# Fitting a nanobody to ribonuclease P protein

Arginine-rich surfaces pose a chemical problem: their charged tips favor water or a polar partner, while the hydrophobic side chains between them favor burial. This site on the ribonuclease P protein component of Halorhodospira halochloris mixes both. All structures here are computed, and so is every verdict on whether a swap strengthens, weakens or preserves binding.

Target: MIARTPGKQGFPREARLLRRASYDQLLRNPEYVARVGGLRALVRENHRGHPRLGIMAPKRHLRRAVDRSRVKRLLRESFRTSVPADLGVDVVVGVTRDINSQSNKAVFRQLRQIWQRIQDRSCRSS

Starting nanobody: QVQLQESGGGLVQAGGSLRLSCTASGRTFDLLAMGWFRQAPGKDREFVAAIDFFLGGTDNAGSVKGRFTISRDNAKNTVYLQMNSLKPEDTAVYYCAAPRGVHLRSVSDADYWGQGTQVTVSS

This is the structural model for those sequences.
């Protein structure tokens, strides 16, 4: 049970987009781009039968470590709770401008919109 | 489909400055990067500078670092190349380019090209 996907495991390794080559492929040739506010998601199908998330929160837009940690936590929590565990997509979410003035609820709302757009675009029997 | 249109080229004396503009039209929401390449007479087209719309970073070729600055005006879908301390070696046709993704460093990365604008630096 704890090896797969209980929400209590936090952000499991298989749900992380860890390899540099996988990042590079997604950044070079995204199949779909979703935008809401200062968040942008680049998406490709992965054929693994489960979603993977990469996060890019550059210091230029989120200067303090606490700001980056907050945004990364919100992203991981939203991904874990809102993206279907069997959706075979790789996603990189980038923070494209300073979003520190936005409440946690506003950021979660924007993320739910992003996940819904990804699901709508990628919803196919697999 | 993205169309790129350069402007701002011309003749300038060495040590001078020039600003190139590139305006994108068409499906510009899908643009994740734009940049500049140049081709001097008798040479291959080479990378000059790029700006990343995804994370906001910039990248410059070593030969122009500190002299050229790439920037973006989001309201106008326009990217600028500010060229300072120009040298005769900077004489070239300058091309605006854009990839389908975020990576723009070599000619093969570019999926869209402008027609080019001539920059001539006289001594």
């Amino acid at each position: 049970m704890i090896a797969r996907t209980p929400g209590k495991q936090g952000f499991p390794r298989e749900a992380r987009l860890l390899r540099r080559a996988s990042y590079d492929q997604l950044l070079r040739n995204p199949e779909y781009v979703a935008r809401v506010g200062g968040l942008r998601a680049l998406v490709r199908e992965n054929h693994r039968g489960h979603p993977r998330l990469g996060i890019m929160a550059p210091k230029r837009h989120l200067r303090r470590a606490v700001d980056r940690s907050r945004v990364k936590r919100l992203l991981r929590e939203s991904f874990r709770t809102s993206v279907p565990a069997d959706l075979g997509v790789d996603v990189v979410v980038g923070v494209t401008r300073d979003i520190n003035s936005q409440s946690n609820k506003a950021v979660f709302r924007q993320l739910r919109q992003i996940w819904q757009r990804i699901q709508d675009r990628s919803c196919r029997s697999s | 489909q993205v169309q790129l249109q350069e402007s701002g080229g011309g003749l300038v004396q060495a040590g001078g400055s020039l600003r190139l503009s590139c305006t994108a039209s068409g499906r510009t929401f899908d643009l994740l990067a734009m940049g500049w390449f140049r081709q001097a007479p008798g040479k291959d087209r080479e990378f000059v500078a790029a700006i990343d719309f995804f994370l906001g970073g910039t990248d410059n070729a070593g030969s122009v670092k500190g002299r050229f600055t790439i920037s973006r005006d989001n309201a106008k879908n326009t990217v600028y190349l500010q060229m300072n301390s120009l040298k005769p070696e900077d004489t070239a046709v300058y091309y605006c380019a854009a990839p389908r993704g975020v990576h723009l460093r070599s000619v093969s990365d570019a999926d869209y090209w402008g027609q080019g604008t001539q920059v001539t630096v006289s001594s």

Numbering runs sequentially along each chain, with no antibody scheme. Residues belong to the binder unless marked as the target's.

## Step 1: Phe29 to Tyr, His103 to Phe

Tyrosine goes in place of Phe29 (CDR1), which makes a backbone hydrogen bond with target Arg35. Phenylalanine goes in place of His103 (CDR3), which grazes target Leu27 and Arg28.

Here's my read on the prediction: probably a gain in affinity. Tyr29 keeps the bond and lies against target Val33 and Arg35, while Phe103 settles onto the helical pair that histidine only grazed. Added packing may outweigh Leu32 losing target Val33. Both swaps carry forward.

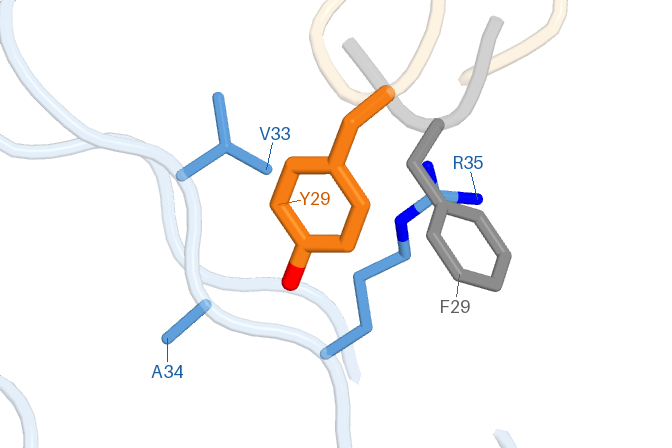
Tyrosine in place of Phe29 near target Val33 and Arg35, with the old side chain gray, the new orange and the target blue. The close-ups each come from a single predicted structure, whose polar contacts are dashed; the text follows the consensus of the predictions, so the two can differ.

## Step 2: Tyr29 to Phe, Asp30 to Ala, Leu32 to Tyr

CDR1 takes phenylalanine in place of Tyr29, alanine in place of Asp30 and tyrosine in place of Leu32. The old residues touch target Val33 and Arg35, Val33, and Leu42, respectively.

In predicted binding, this is a step backward from the running best. No reliable pose emerges. Tyr32 may crowd the strand surface, though the swaps cannot be separated.

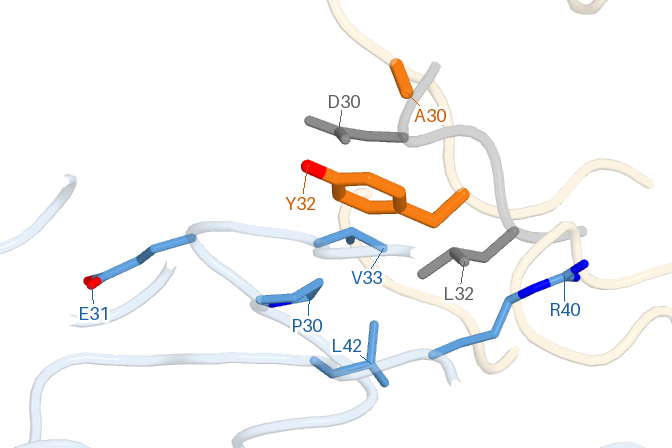
Tyrosine in place of Leu32 and alanine in place of Asp30, near target Val33 and Leu42.

## Step 3: Tyr29 to Phe, Gly57 to Ser

Phenylalanine goes in place of Tyr29, which rests on target Val33 and Arg35, and serine in place of Gly57 (CDR2), which brushes target Arg60.

With these swaps, the binder is expected to bind far less tightly. Its placement becomes uncertain, and the earlier contacts do not explain so large a loss.

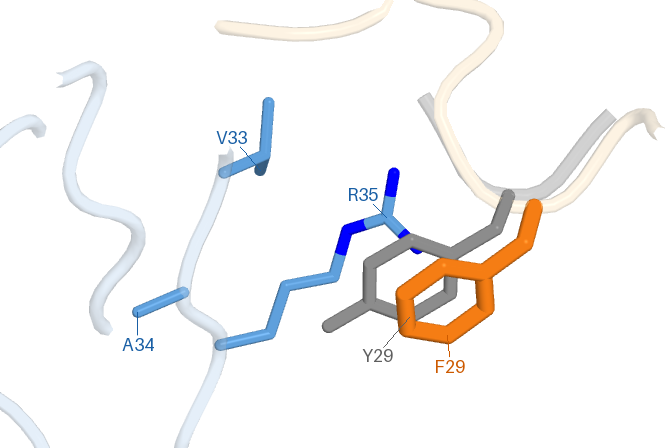
Phenylalanine in place of Tyr29, near target Val33 and Arg35.

## Step 4: Gly101 to Arg, Asp109 to Gly

CDR3 takes arginine in place of Gly101 and glycine in place of Asp109. Both old residues hold target Arg28, through a backbone-to-backbone hydrogen bond and a salt bridge, respectively.

In simulations, this variant is predicted to bind far less favorably than the running best. It finds no dependable pose, plausibly because it removes an acid and adds positive charge beside an arginine.

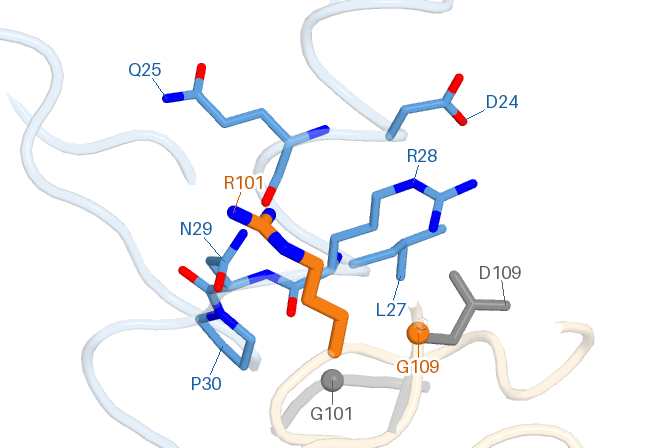
Arginine in place of Gly101 and glycine in place of Asp109, overlaid on the earlier pose near target Arg28.

## Step 5: Tyr29 to Ser, Val102 to Trp

Serine goes in place of Tyr29, the ring on target Val33 and Arg35. Tryptophan goes in place of Val102, which pairs its backbone with that of target Leu27.

My read on the prediction: probably a large loss in affinity. The model cannot place the binder confidently. Serine gives up packing surface, and tryptophan may be too bulky so near the helix.

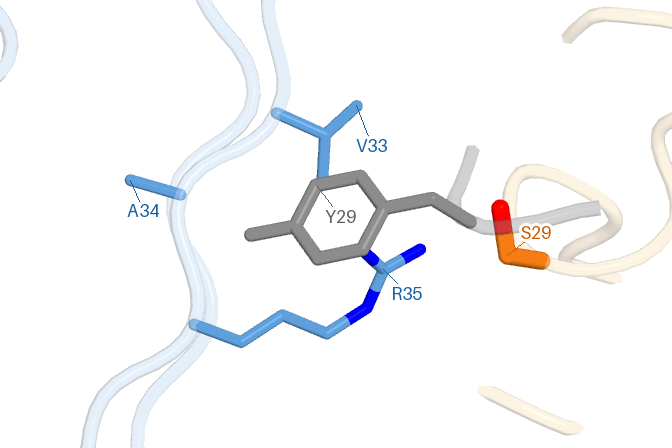
Serine in place of Tyr29, near target Val33 and Arg35.

## Step 6: Gly101 to Glu, Phe103 to Ile

Glutamate goes in place of Gly101, the backbone partner of target Arg28, and isoleucine in place of Phe103, which covers target Leu27 and Arg28.

In predicted binding, this falls far behind the running best. The pose is unresolved. Both charges have now fared poorly at 101, hinting at limited room, although neither was tried alone.

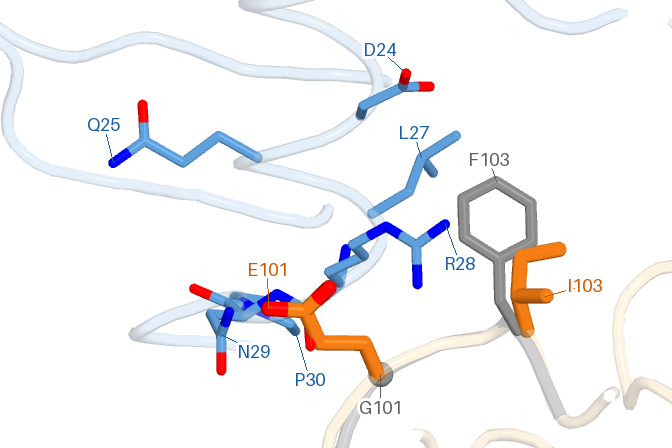
Glutamate in place of Gly101 and isoleucine in place of Phe103, overlaid on the earlier pose near target Leu27 and Arg28.

## Step 7: Leu31 to Tyr, Phe53 to Asp, Gly56 to Ser

Tyrosine goes in place of Leu31, which has no lasting contact. In CDR2, aspartate goes in place of Phe53, which skims target Arg40, and serine in place of Gly56, whose backbone bonds to target Arg60.

With these swaps, the binder is expected to bind more tightly. Asp53 forms salt bridges with target Arg35 and Arg40, Ser56 hydrogen-bonds to target Thr96, and Tyr31 just reaches target Arg35. Phe54 gains target Met56 and Val93, and Leu32 regains target Val33, while Tyr29 and Asp30 lose some packing. The new polar pairings likely help, and all three swaps stay.

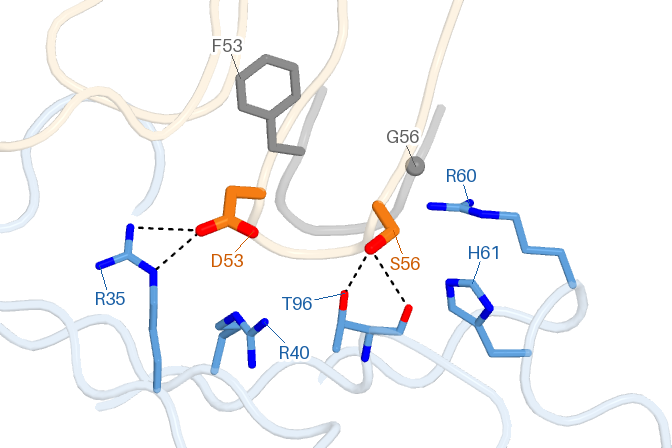
Serine in place of Gly56 and aspartate in place of Phe53, near target Arg35, Arg40 and Thr96.

## Step 8: Gly57 to Arg, Phe103 to Tyr

Arginine goes in place of Gly57, at the edge of target Arg60, and tyrosine in place of Phe103, which leans on target Arg28.

In simulations, this variant is predicted to bind about as favorably as the running best. Tyr103 covers target Leu27 and Arg28 and hydrogen-bonds to target Asp24. Arg57 lies against target Arg60, where like-charge repulsion may cancel any benefit. Neither swap is kept.

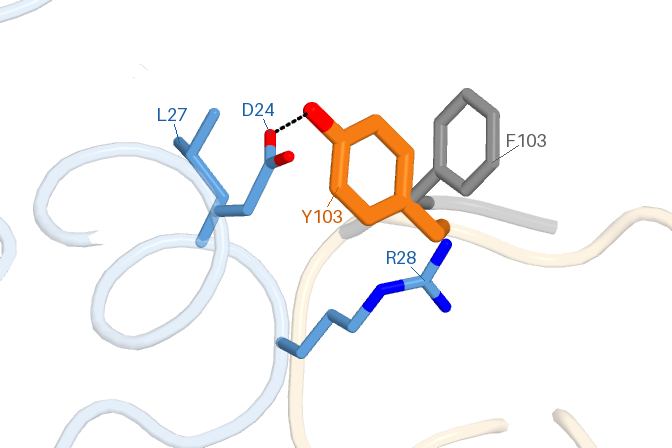
Tyrosine in place of Phe103, near target Asp24, Leu27 and Arg28.

## Step 9: Leu32 to Ile, Phe54 to Leu

Isoleucine goes in place of Leu32, which sits on target Val33 and Leu42. Leucine goes in place of Phe54, whose ring nestles among target Leu27, Arg40, Leu42, Met56, Val92, Val93 and Gly94.

The prediction reads as a large loss in affinity. The binder shifts: Leu54 retains only target Met56 and Gly94, and Ile32 meets target Arg40 and Leu42. Asp52 gains a salt bridge with target Arg60, but Asp53 loses target Arg35. Leucine probably underfills the ring's pocket.

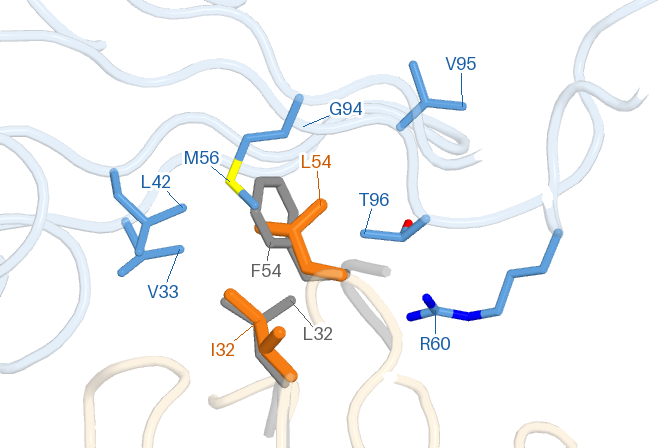
Leucine in place of Phe54 and isoleucine in place of Leu32, near target Leu42, Met56 and Gly94, with the old binder overlaid on the new pose.

## Step 10: Leu32 to Phe, Asp53 to Gly

Phenylalanine goes in place of Leu32, on target Val33 and Leu42, and glycine in place of Asp53, which bridges target Arg35 and Arg40.

In predicted binding, this is a long step backward. No convincing complex forms. Glycine cannot pair with the arginines, and a ring at 32 may again crowd the strands.

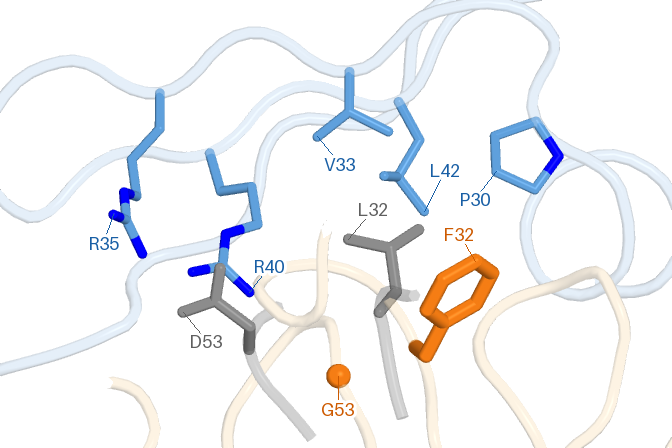
Glycine in place of Asp53 and phenylalanine in place of Leu32, near target Arg35, Arg40 and Leu42.

## Step 11: Asp53 to Glu, Gly101 to Tyr

Glutamate goes in place of Asp53, the partner of target Arg35 and Arg40, and tyrosine in place of Gly101, backbone-bonded to target Arg28.

With this pair, binding is expected to be much weaker. The pose is uncertain despite the conserved charge. Glutamate's extra length or bulk at 101 could be responsible.

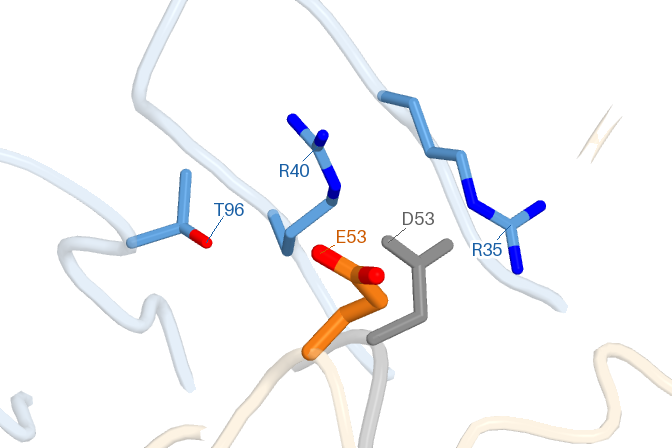
Glutamate in place of Asp53, overlaid on the earlier pose near target Arg35 and Arg40.

## Step 12: Leu55 to Ile, Pro99 to Ala

Isoleucine goes in place of Leu55 (CDR2), which touches target Met56, Pro58 and Gly94 and makes backbone bonds with target Arg60 and His61. Alanine goes in place of Pro99 (CDR3), which has no persistent contact.

In simulations, this variant is predicted to bind more favorably than the running best. Ile55 keeps the same partners and Ala99 gains none. Tyr29 recovers its backbone bond with target Arg35, while Gly101 loses its bond with target Arg28. These contacts leave the gain unexplained. Both swaps carry forward.

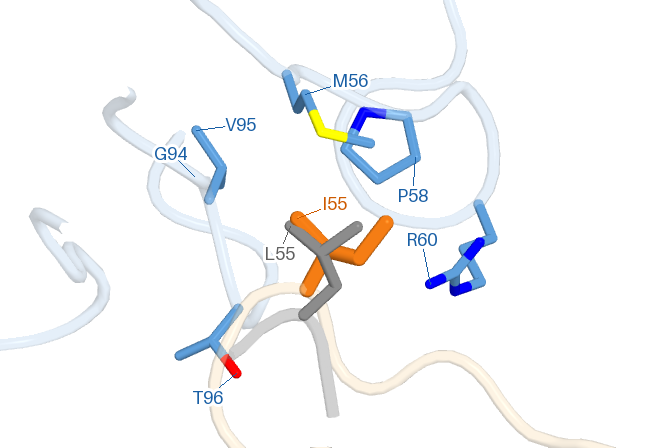
Isoleucine in place of Leu55, near target Met56, Pro58 and Gly94.

## Step 13: Asp53 to Tyr, Ser56 to Val

Tyrosine goes in place of Asp53, which pairs with target Arg35 and Arg40, and valine in place of Ser56, which hydrogen-bonds to target Thr96 and Arg60.

My read on the prediction: probably a steep drop in affinity. No trustworthy pose remains, perhaps because the carboxylate and serine's hydroxyl disappear together.

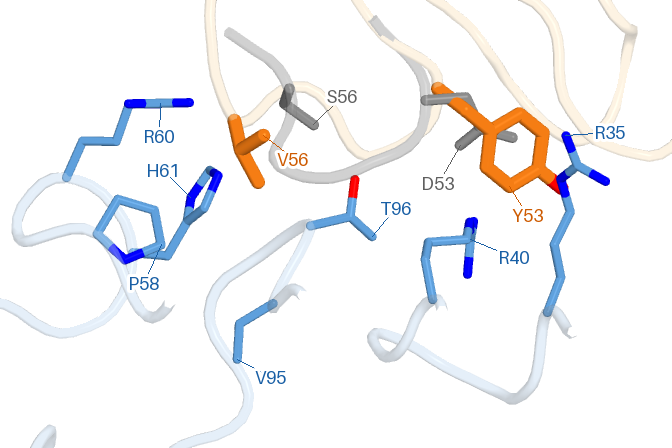
Valine in place of Ser56 and tyrosine in place of Asp53, overlaid on the earlier pose near target Arg35, Arg40 and Thr96.

## Step 14: Tyr31 to Gln, Phe103 to Leu

Glutamine goes in place of Tyr31, now backbone-bonded to target Arg35, and leucine in place of Phe103, on target Leu27 and Arg28.

In predicted binding, this is a major setback. Gln31 bonds to target Arg40, Leu103 keeps the ring's partners and adds a backbone bond with target Leu27, and Val102 gains target Pro30 and Leu42. However, Leu32 leaves target Val33 and Leu42, and Ser56 loses the backbone of target Thr96. Those losses may outweigh the additions.

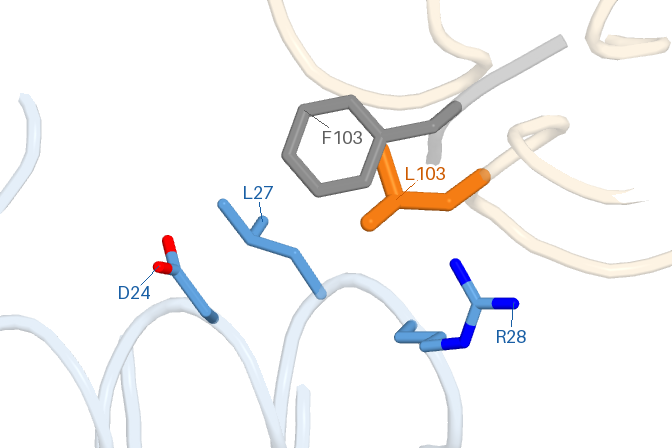
Leucine in place of Phe103, near target Leu27 and Arg28.

## Step 15: Leu32 to Val, Asp53 to Gly, Phe54 to Tyr

Valine goes in place of Leu32, glycine in place of Asp53 and tyrosine in place of Phe54. The old residues respectively cover target Val33 and Leu42, bridge target Arg35 and Arg40, and fill the pocket by target Val92.

With these swaps, the binder is expected to bind far less tightly. It has no settled pose. Shorter reach, lost charge and a hydroxyl in a greasy pocket could each contribute.

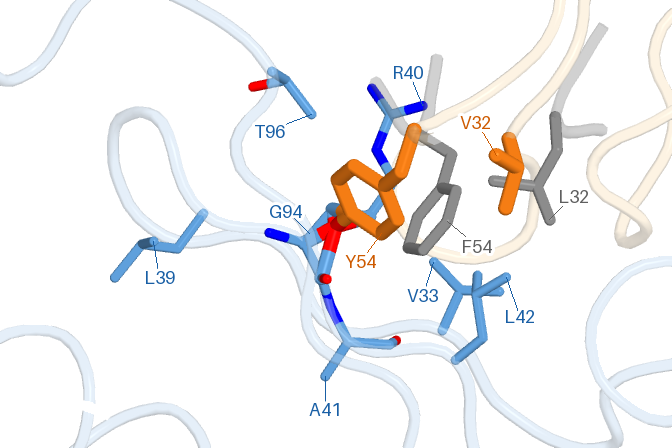
Tyrosine in place of Phe54 and valine in place of Leu32, near target Val33, Leu42 and Gly94.

## Step 16: Tyr31 to Leu, Asp109 to Glu

Leucine goes in place of Tyr31, whose backbone bonds to target Arg35, and glutamate in place of Asp109, which by now has no stable contact.

In the modelled complex, this variant is expected to bind more favorably than the running best. Leu31 keeps the backbone bond, which needs no ring, and Glu109 restores the salt bridge with target Arg28. Glutamate's longer reach is a plausible reason, though it is not tested alone. Both swaps stay.

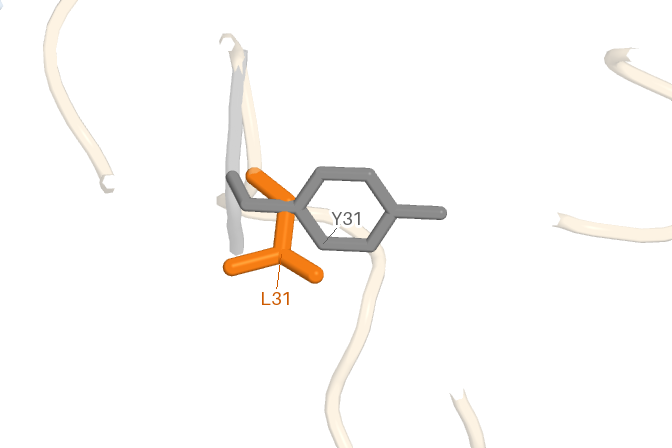
Leucine in place of Tyr31, with no target residue close enough to draw.

## The resulting design

The step 16 design is the overall best, with a confidently modelled interface and far better predicted binding than the start. It carries Tyr29, Asp53, Ile55, Ser56, Ala99, Phe103 and Glu109, with Leu31 restored.

Final nanobody: QVQLQESGGGLVQAGGSLRLSCTASGRTYDLLAMGWFRQAPGKDREFVAAIDDFISGTDNAGSVKGRFTISRDNAKNTVYLQMNSLKPEDTAVYYCAAARGVFLRSVSEADYWGQGTQVTVSS

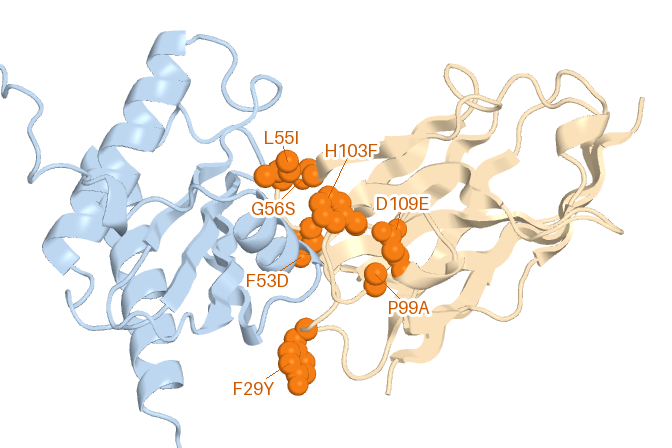
The final complex, with the target pale blue, the binder pale orange and side chains that differ from the start as orange spheres.

## What this target wants

The predictions favor a hydrophobic center with acids facing the surrounding arginines. Phe54 fills the pocket around target Leu42, Met56 and Val92, flanked by aliphatic Leu32 and Ile55. Asp53 pairs with target Arg35 and Arg40, Glu109 reaches target Arg28, and the small, polar Ser56 bonds to target Thr96. Against the target helix, the predictions favor Val102 and a phenylalanine or possibly tyrosine ring at 103. Tyr29 and Leu31 hold target Arg35 through backbone bonds.

The predictions disfavor variants that replace Leu32, Phe54 or Tyr29, give up Asp53, add a side chain at Gly101, or make 103 aliphatic. Because every swap came with others, these preferences are inferences from combinations.